User: Which surface of the target, a prophage protein, does this nanobody cover?

Target sequence: MSTPLKMELLIDGKKQTFTESFIPAGRILDALDLIETDNSDRKLRDVFEERVAFLAKVFTNPLATTEAIWNGFNAIDFDDRTFAIICKVAGVNPKKLQMATTPE

Starting nanobody: QVQLVESGGGLVQAGGSLRLSCAASGRTSSIYAIGWFRQAPGKERESVAAIIWSSGSAHYADSVKGRFTISRDNSKNTVYLQMNSLKPEDTAVYYCAAILERLGSDTDKFSYWGQGTQVTVSS

Advisor: It covers the target's N61 to T65 loop, nearby helix residues E67 and N71, and a patch around D12 and Q16. Numbering is sequential along each chain, not by an antibody scheme. Structures and outcomes are computed rather than measured, with each comparison reflecting how a structure prediction model scores the interface.

User: What do A50Q, D108N and K109R do together?

Advisor: In CDR2, A50 rests on target P62. In CDR3, D108 grazes target T65 and T66, while K109 has no stable partner. The variant is predicted to bind far worse and has no reliable placement. Glutamine might crowd the proline, but no change is isolated.

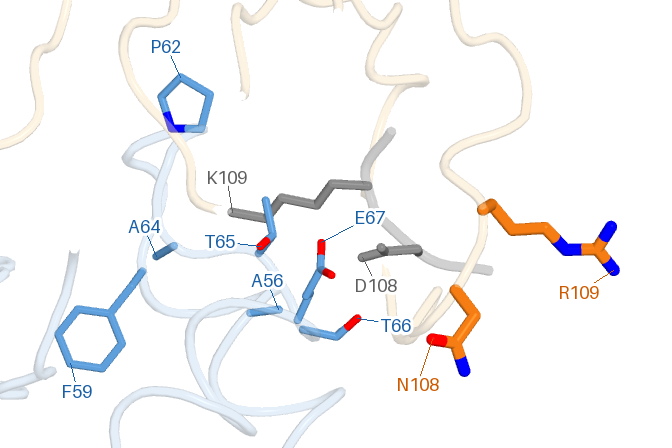
D108N and K109R overlaid on the parent pose near target P62, T65 and T66, with old side chains gray, new ones orange and target residues blue. Throughout, dashed lines are the polar contacts of just the one model drawn; the text follows the consensus of the predictions, so the two can differ.

User: What about H59F, I99T and G104S?

Advisor: H59 in CDR2 lies against target N61, P62 and L63. In CDR3, I99 brushes P62 and G104 makes no lasting contact. This variant is far inferior by the score, and its docking is too uncertain to reveal why.

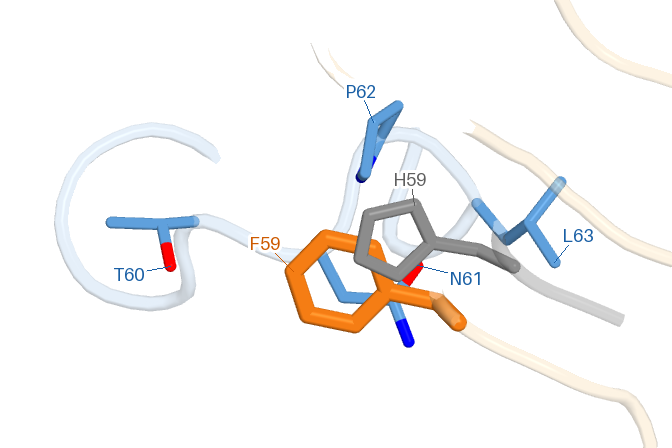
H59F beside target T60, N61, P62 and L63.

User: And L103T alone?

Advisor: L103, in CDR3, has no consistent contact with the target. The variant is a far poorer predicted binder, without a dependable pose. Contacts do not explain this; perhaps leucine supports the shape of CDR3.

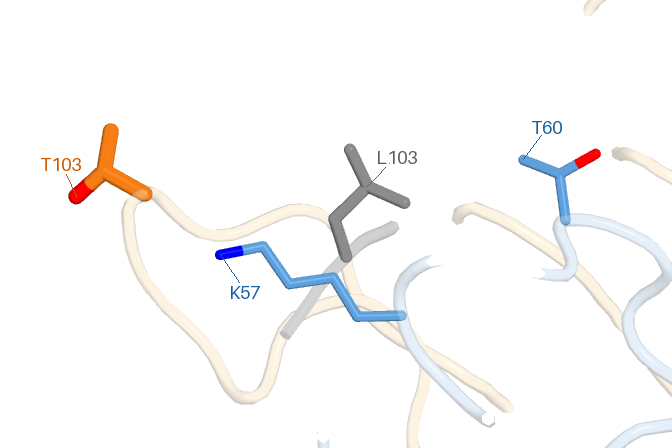
L103T overlaid on the parent pose near target K57 and T60.

User: How does I99M fare?

Advisor: I99 only skims target P62. The variant is predicted to bind worse. Methionine lightly touches target P62 and T65, and binder A50 gains contact with target L63, so added contact alone does not ensure improvement.

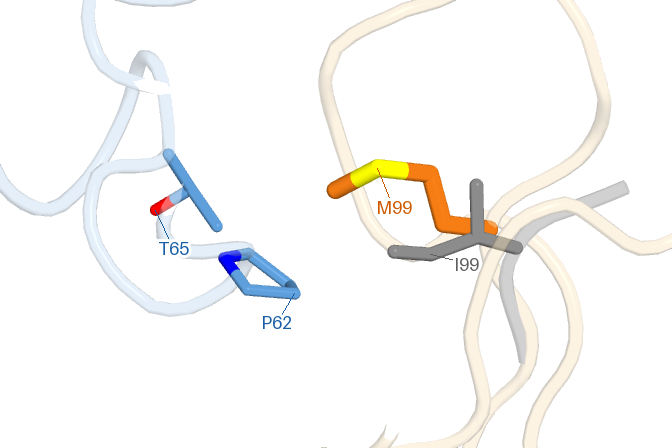
I99M near target P62 and T65.

User: What happens with G104D?

Advisor: G104 has no regular target partner. The variant is far inferior by the score, with no settled placement. Glycine permits backbone angles that other residues resist, which CDR3 may need here.

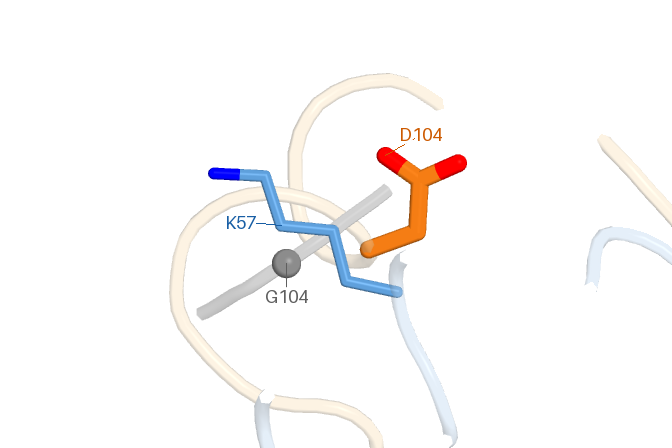
G104D overlaid on the parent pose near target K57.

User: And K109Y?

Advisor: K109 does not steadily engage the target in the parent sequence. The variant is predicted to bind far worse, and its pose is uncertain. A rigid ring may fit poorly where a flexible, charged chain sits.

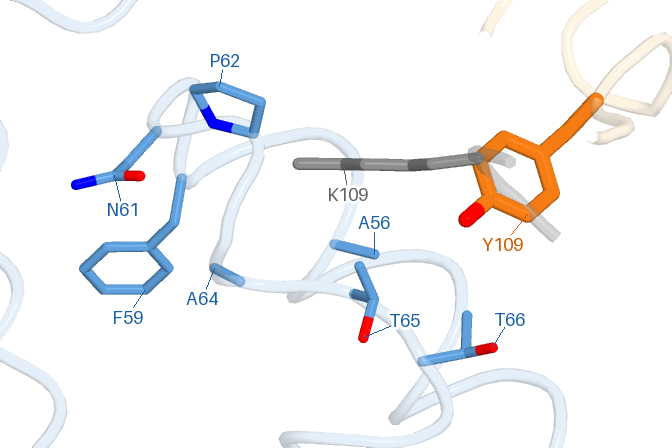
K109Y overlaid on the parent pose near target A56, P62 and A64.

User: What does L103V do?

Advisor: L103 again starts without a firm target contact. The variant is a poorer predicted binder, though the loss is smaller than with threonine. Valine also finds no partner, but staying hydrophobic may preserve some support for the loop.

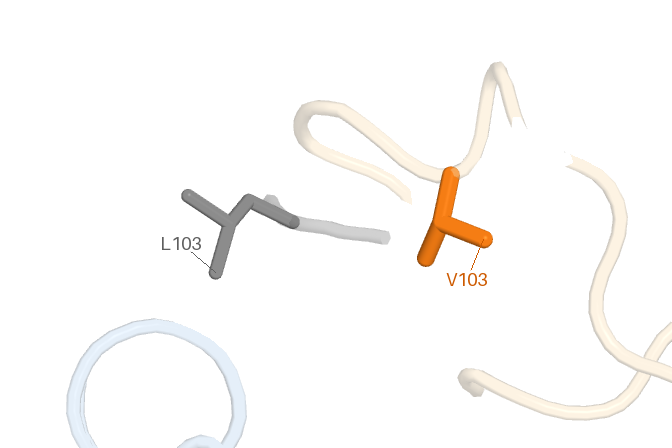
L103V with the parent laid onto the new pose and no target residue close enough to draw.

User: How about I52G, K109R and F110P?

Advisor: I52 in CDR2 sits against target P62, F110 in CDR3 meets target T65, and K109 lacks a steady partner. The variant is far inferior by the score and cannot be placed confidently. Losing two large hydrophobic side chains is a plausible cause, as is backbone strain from proline.

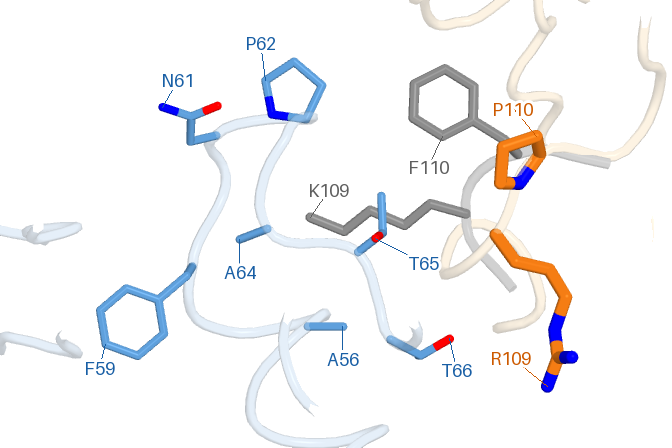
K109R and F110P overlaid on the parent pose near target P62, A64 and T65.

User: And I52W, G104I and F110I?

Advisor: I52 and F110 meet target P62 and T65 respectively, while G104 has no regular contact. This is a far poorer predicted binder, with no reliable pose. All the replacements are hydrophobic, suggesting that shape or backbone freedom matters too.

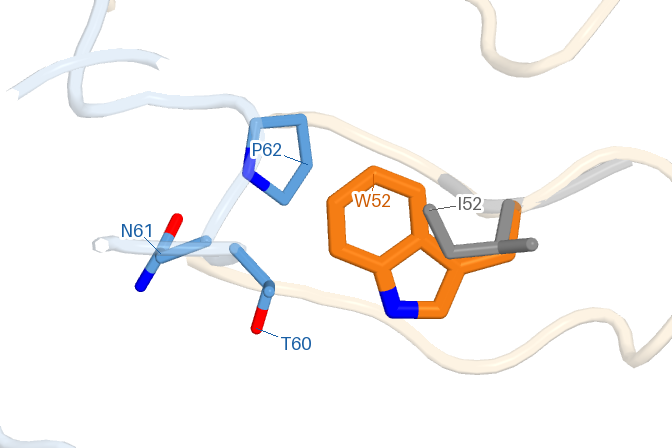
I52W overlaid on the parent pose near target T60, N61 and P62.

User: What about L103N?

Advisor: L103 holds no target residue steadily. The variant is predicted to bind far worse, and its docking is unresolved. Both polar replacements fare worse than valine, consistent with a hydrophobic role within the binder.

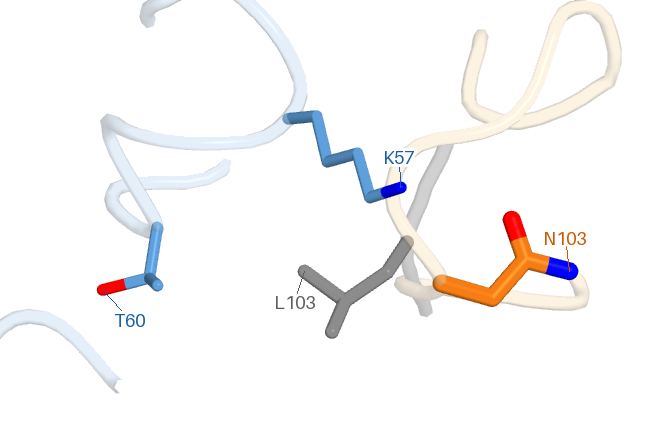
L103N overlaid on the parent pose near target K57 and T60.

User: How does I99Y fare?

Advisor: I99 makes only glancing contact with target P62. The variant is predicted to bind better and becomes the parent sequence. Tyrosine still only grazes P62, but binder K109 now rests on target P62 and A64, and binder A50 reaches target L63. That last contact also appears with I99M, so the benefit more likely comes from repositioning CDR3 and its lysine.

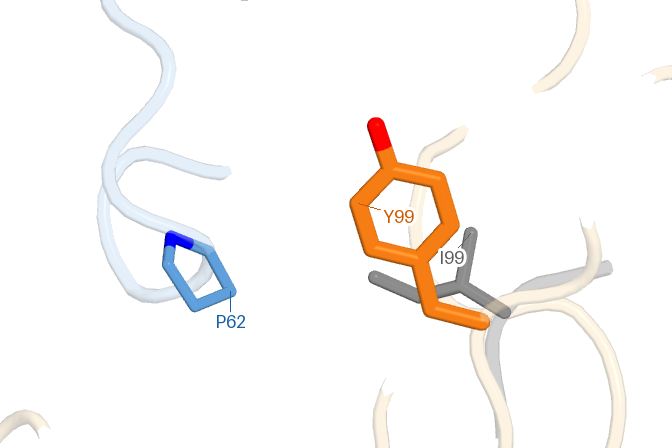
I99Y near target P62.

User: What do A33D, A50S and F110V do?

Advisor: A33 in CDR1 has no stable target contact. A50 meets target P62 and L63, and F110 now covers target P62 and T65. The variant is far inferior by the score, without a trustworthy pose. Added polarity and a lost ring may disrupt this largely nonpolar packing.

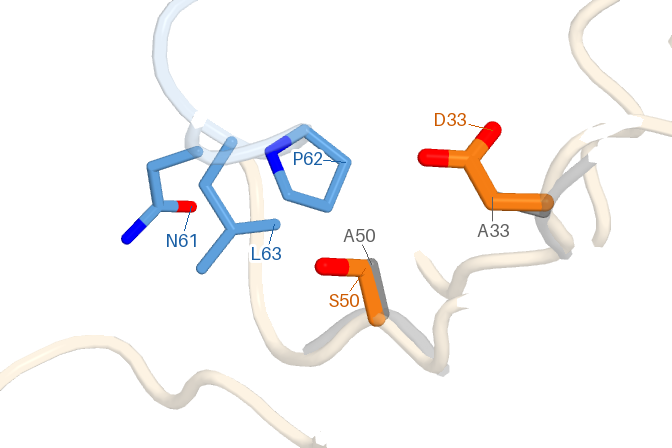
A50S and A33D overlaid on the parent pose near target N61, P62 and L63.

User: And T107V?

Advisor: T107 in CDR3 has no persistent target partner. The variant is predicted to bind about equally well, so the parent sequence keeps threonine. Valine reaches target A53, a small hydrophobic contact that apparently adds little.

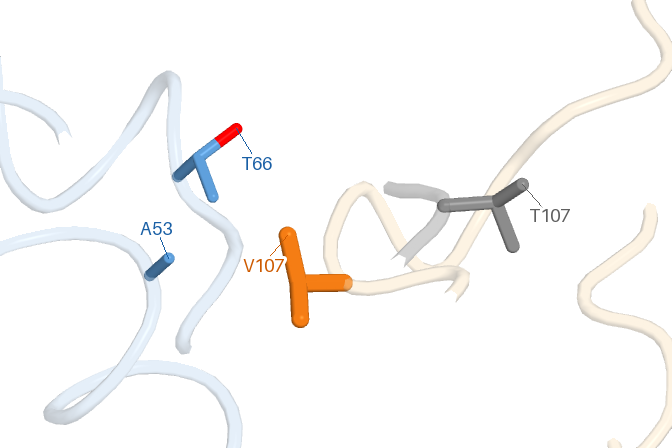
T107V near target A53 and T66.

User: What about Y99L, T107K and K109Q?

Advisor: Y99 brushes target P62, and T107 has no steady contact. In this parent sequence, K109 hydrogen-bonds to the backbone of target A56, F59, N61 and A64, and lies against A56, P62 and A64. The variant is a far poorer predicted binder, with uncertain placement. Neutral glutamine probably cannot replace lysine's ammonium group among backbone carbonyls, though the other changes may contribute.

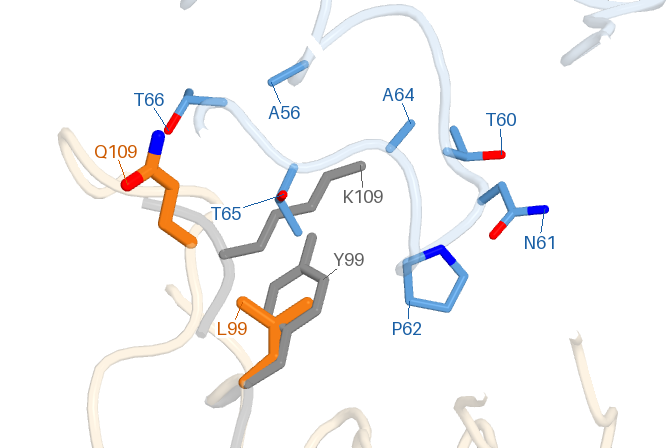
K109Q and Y99L overlaid on the parent pose near target A56, N61, P62 and A64.

User: What happens with A50G?

Advisor: A50 sets its methyl group against target P62 and L63. The variant is predicted to bind far worse. Glycine scarcely reaches either residue, so it probably leaves a gap, and it may also loosen the binder's backbone.

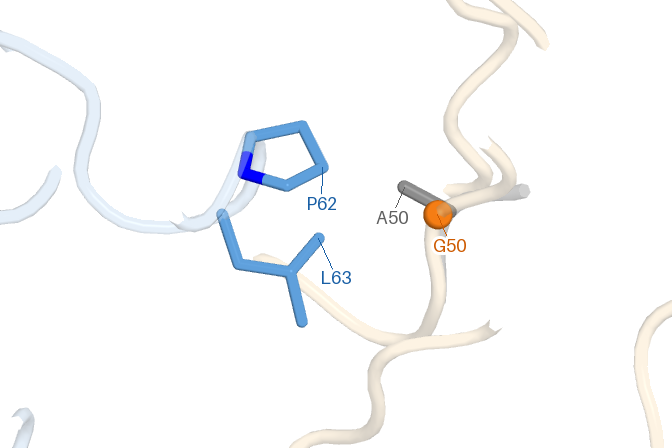
A50G beside target P62 and L63.

User: And H59F alone?

Advisor: H59 hydrogen-bonds to target N61 and lies across N61, P62 and L63. The variant is about level by the score, and the parent sequence stays. Phenylalanine loses the hydrogen bond but keeps the packing, suggesting that the flat ring is what counts.

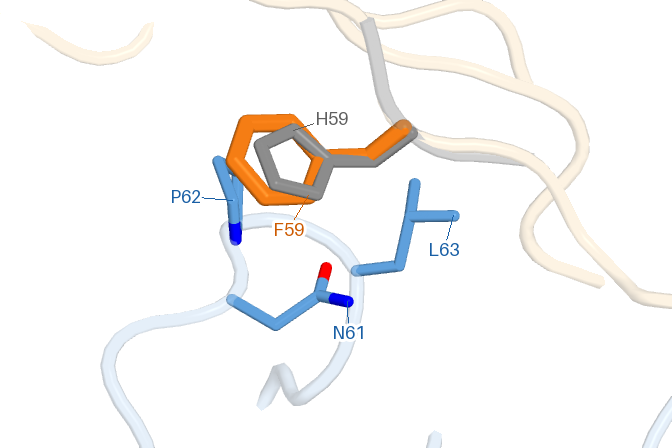
H59F beside target N61, P62 and L63.

User: How about A58T, H59F and D108E?

Advisor: A58 in CDR2 has no lasting target contact, H59 has the contacts just described, and D108 now hydrogen-bonds to target T66. The variant is superior by the score, and all three changes enter the parent sequence. Binder T58 finds no partner, binder F59 keeps the ring packing, and E108 both hydrogen-bonds to target T66 and leans on it. Glutamate's extra reach may help, but neither D108E nor A58T is tested alone.

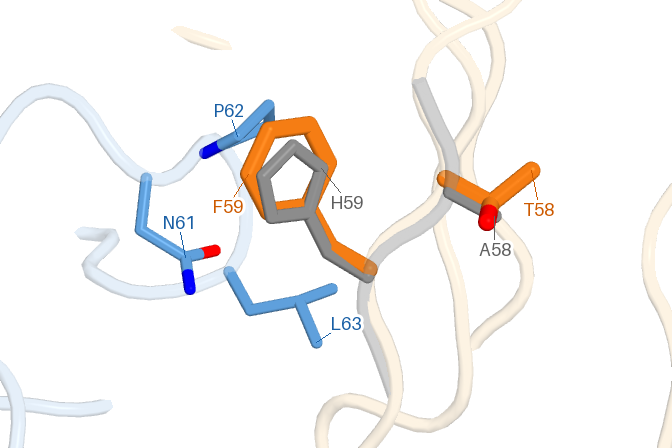
H59F and A58T near target N61, P62 and L63.

User: What do E108L, K109L and F110Y do?

Advisor: E108 engages target T66, K109 bonds to the target backbone and touches P62, and F110 covers target P62 and T65. The variant is predicted to bind far worse and lacks a dependable pose. Leucine side chains cannot make those hydrogen bonds, a likely cause, although tyrosine's hydroxyl could also interfere.

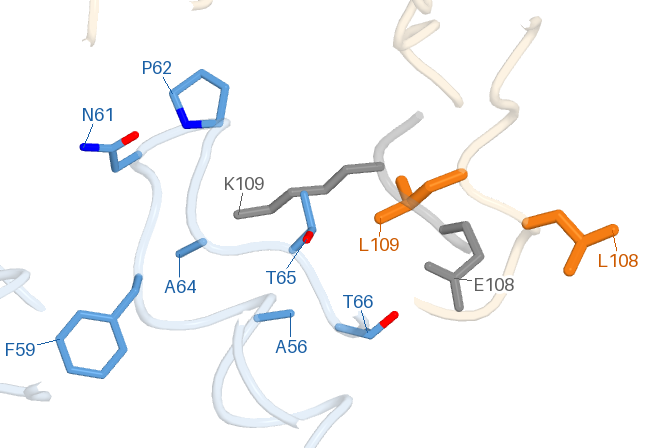
K109L and E108L overlaid on the parent pose near target A56, F59, N61, A64 and T66.

User: Which design is best overall?

Advisor: The one carrying A58T, H59F, I99Y and D108E. It is a far better predicted binder than the starting nanobody, with a confidently modelled interface.

Its sequence is: QVQLVESGGGLVQAGGSLRLSCAASGRTSSIYAIGWFRQAPGKERESVAAIIWSSGSTFYADSVKGRFTISRDNSKNTVYLQMNSLKPEDTAVYYCAAYLERLGSDTEKFSYWGQGTQVTVSS

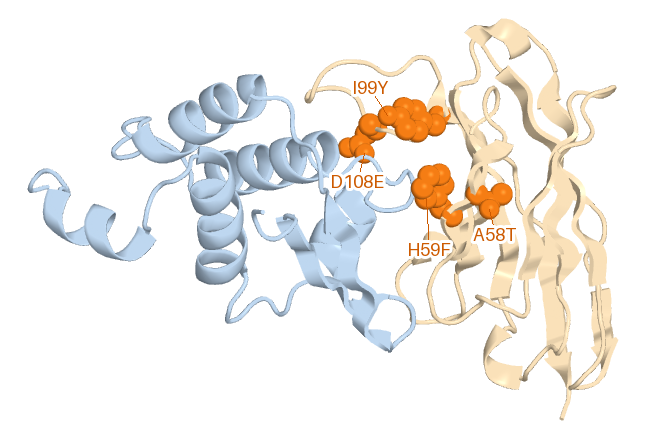
The final complex, with the target pale blue, the binder pale orange and side chains that differ from the start as orange spheres.

User: What does this target want from a binder?

Advisor: The predictions favor a close fit around the target's N61 to T65 loop. On the binder, that means alanine at 50 and a flat ring at 59 against target P62 and L63, with F110 over target P62 and T65. They also favor K109 bonding to the target backbone and an acidic side chain at 108 reaching target T66, although changes at 108 and 110 come only in combinations.

The unchanged framework completes the modelled interface. Binder R38 and K43 form salt bridges with target D12, as binder R45 does with target E67. Binder F37 meets target T65, S47 bonds to the backbone of target L63, and the backbones of binder Y60 and D62 bond to target Q16.

Within CDR3, the predictions favor Y99, L103 and G104, probably for the loop's shape, since they make little direct contact. They argue against removing the methyl at 50, making 103 smaller or polar, putting aspartate at 104, or replacing the lysine at 109.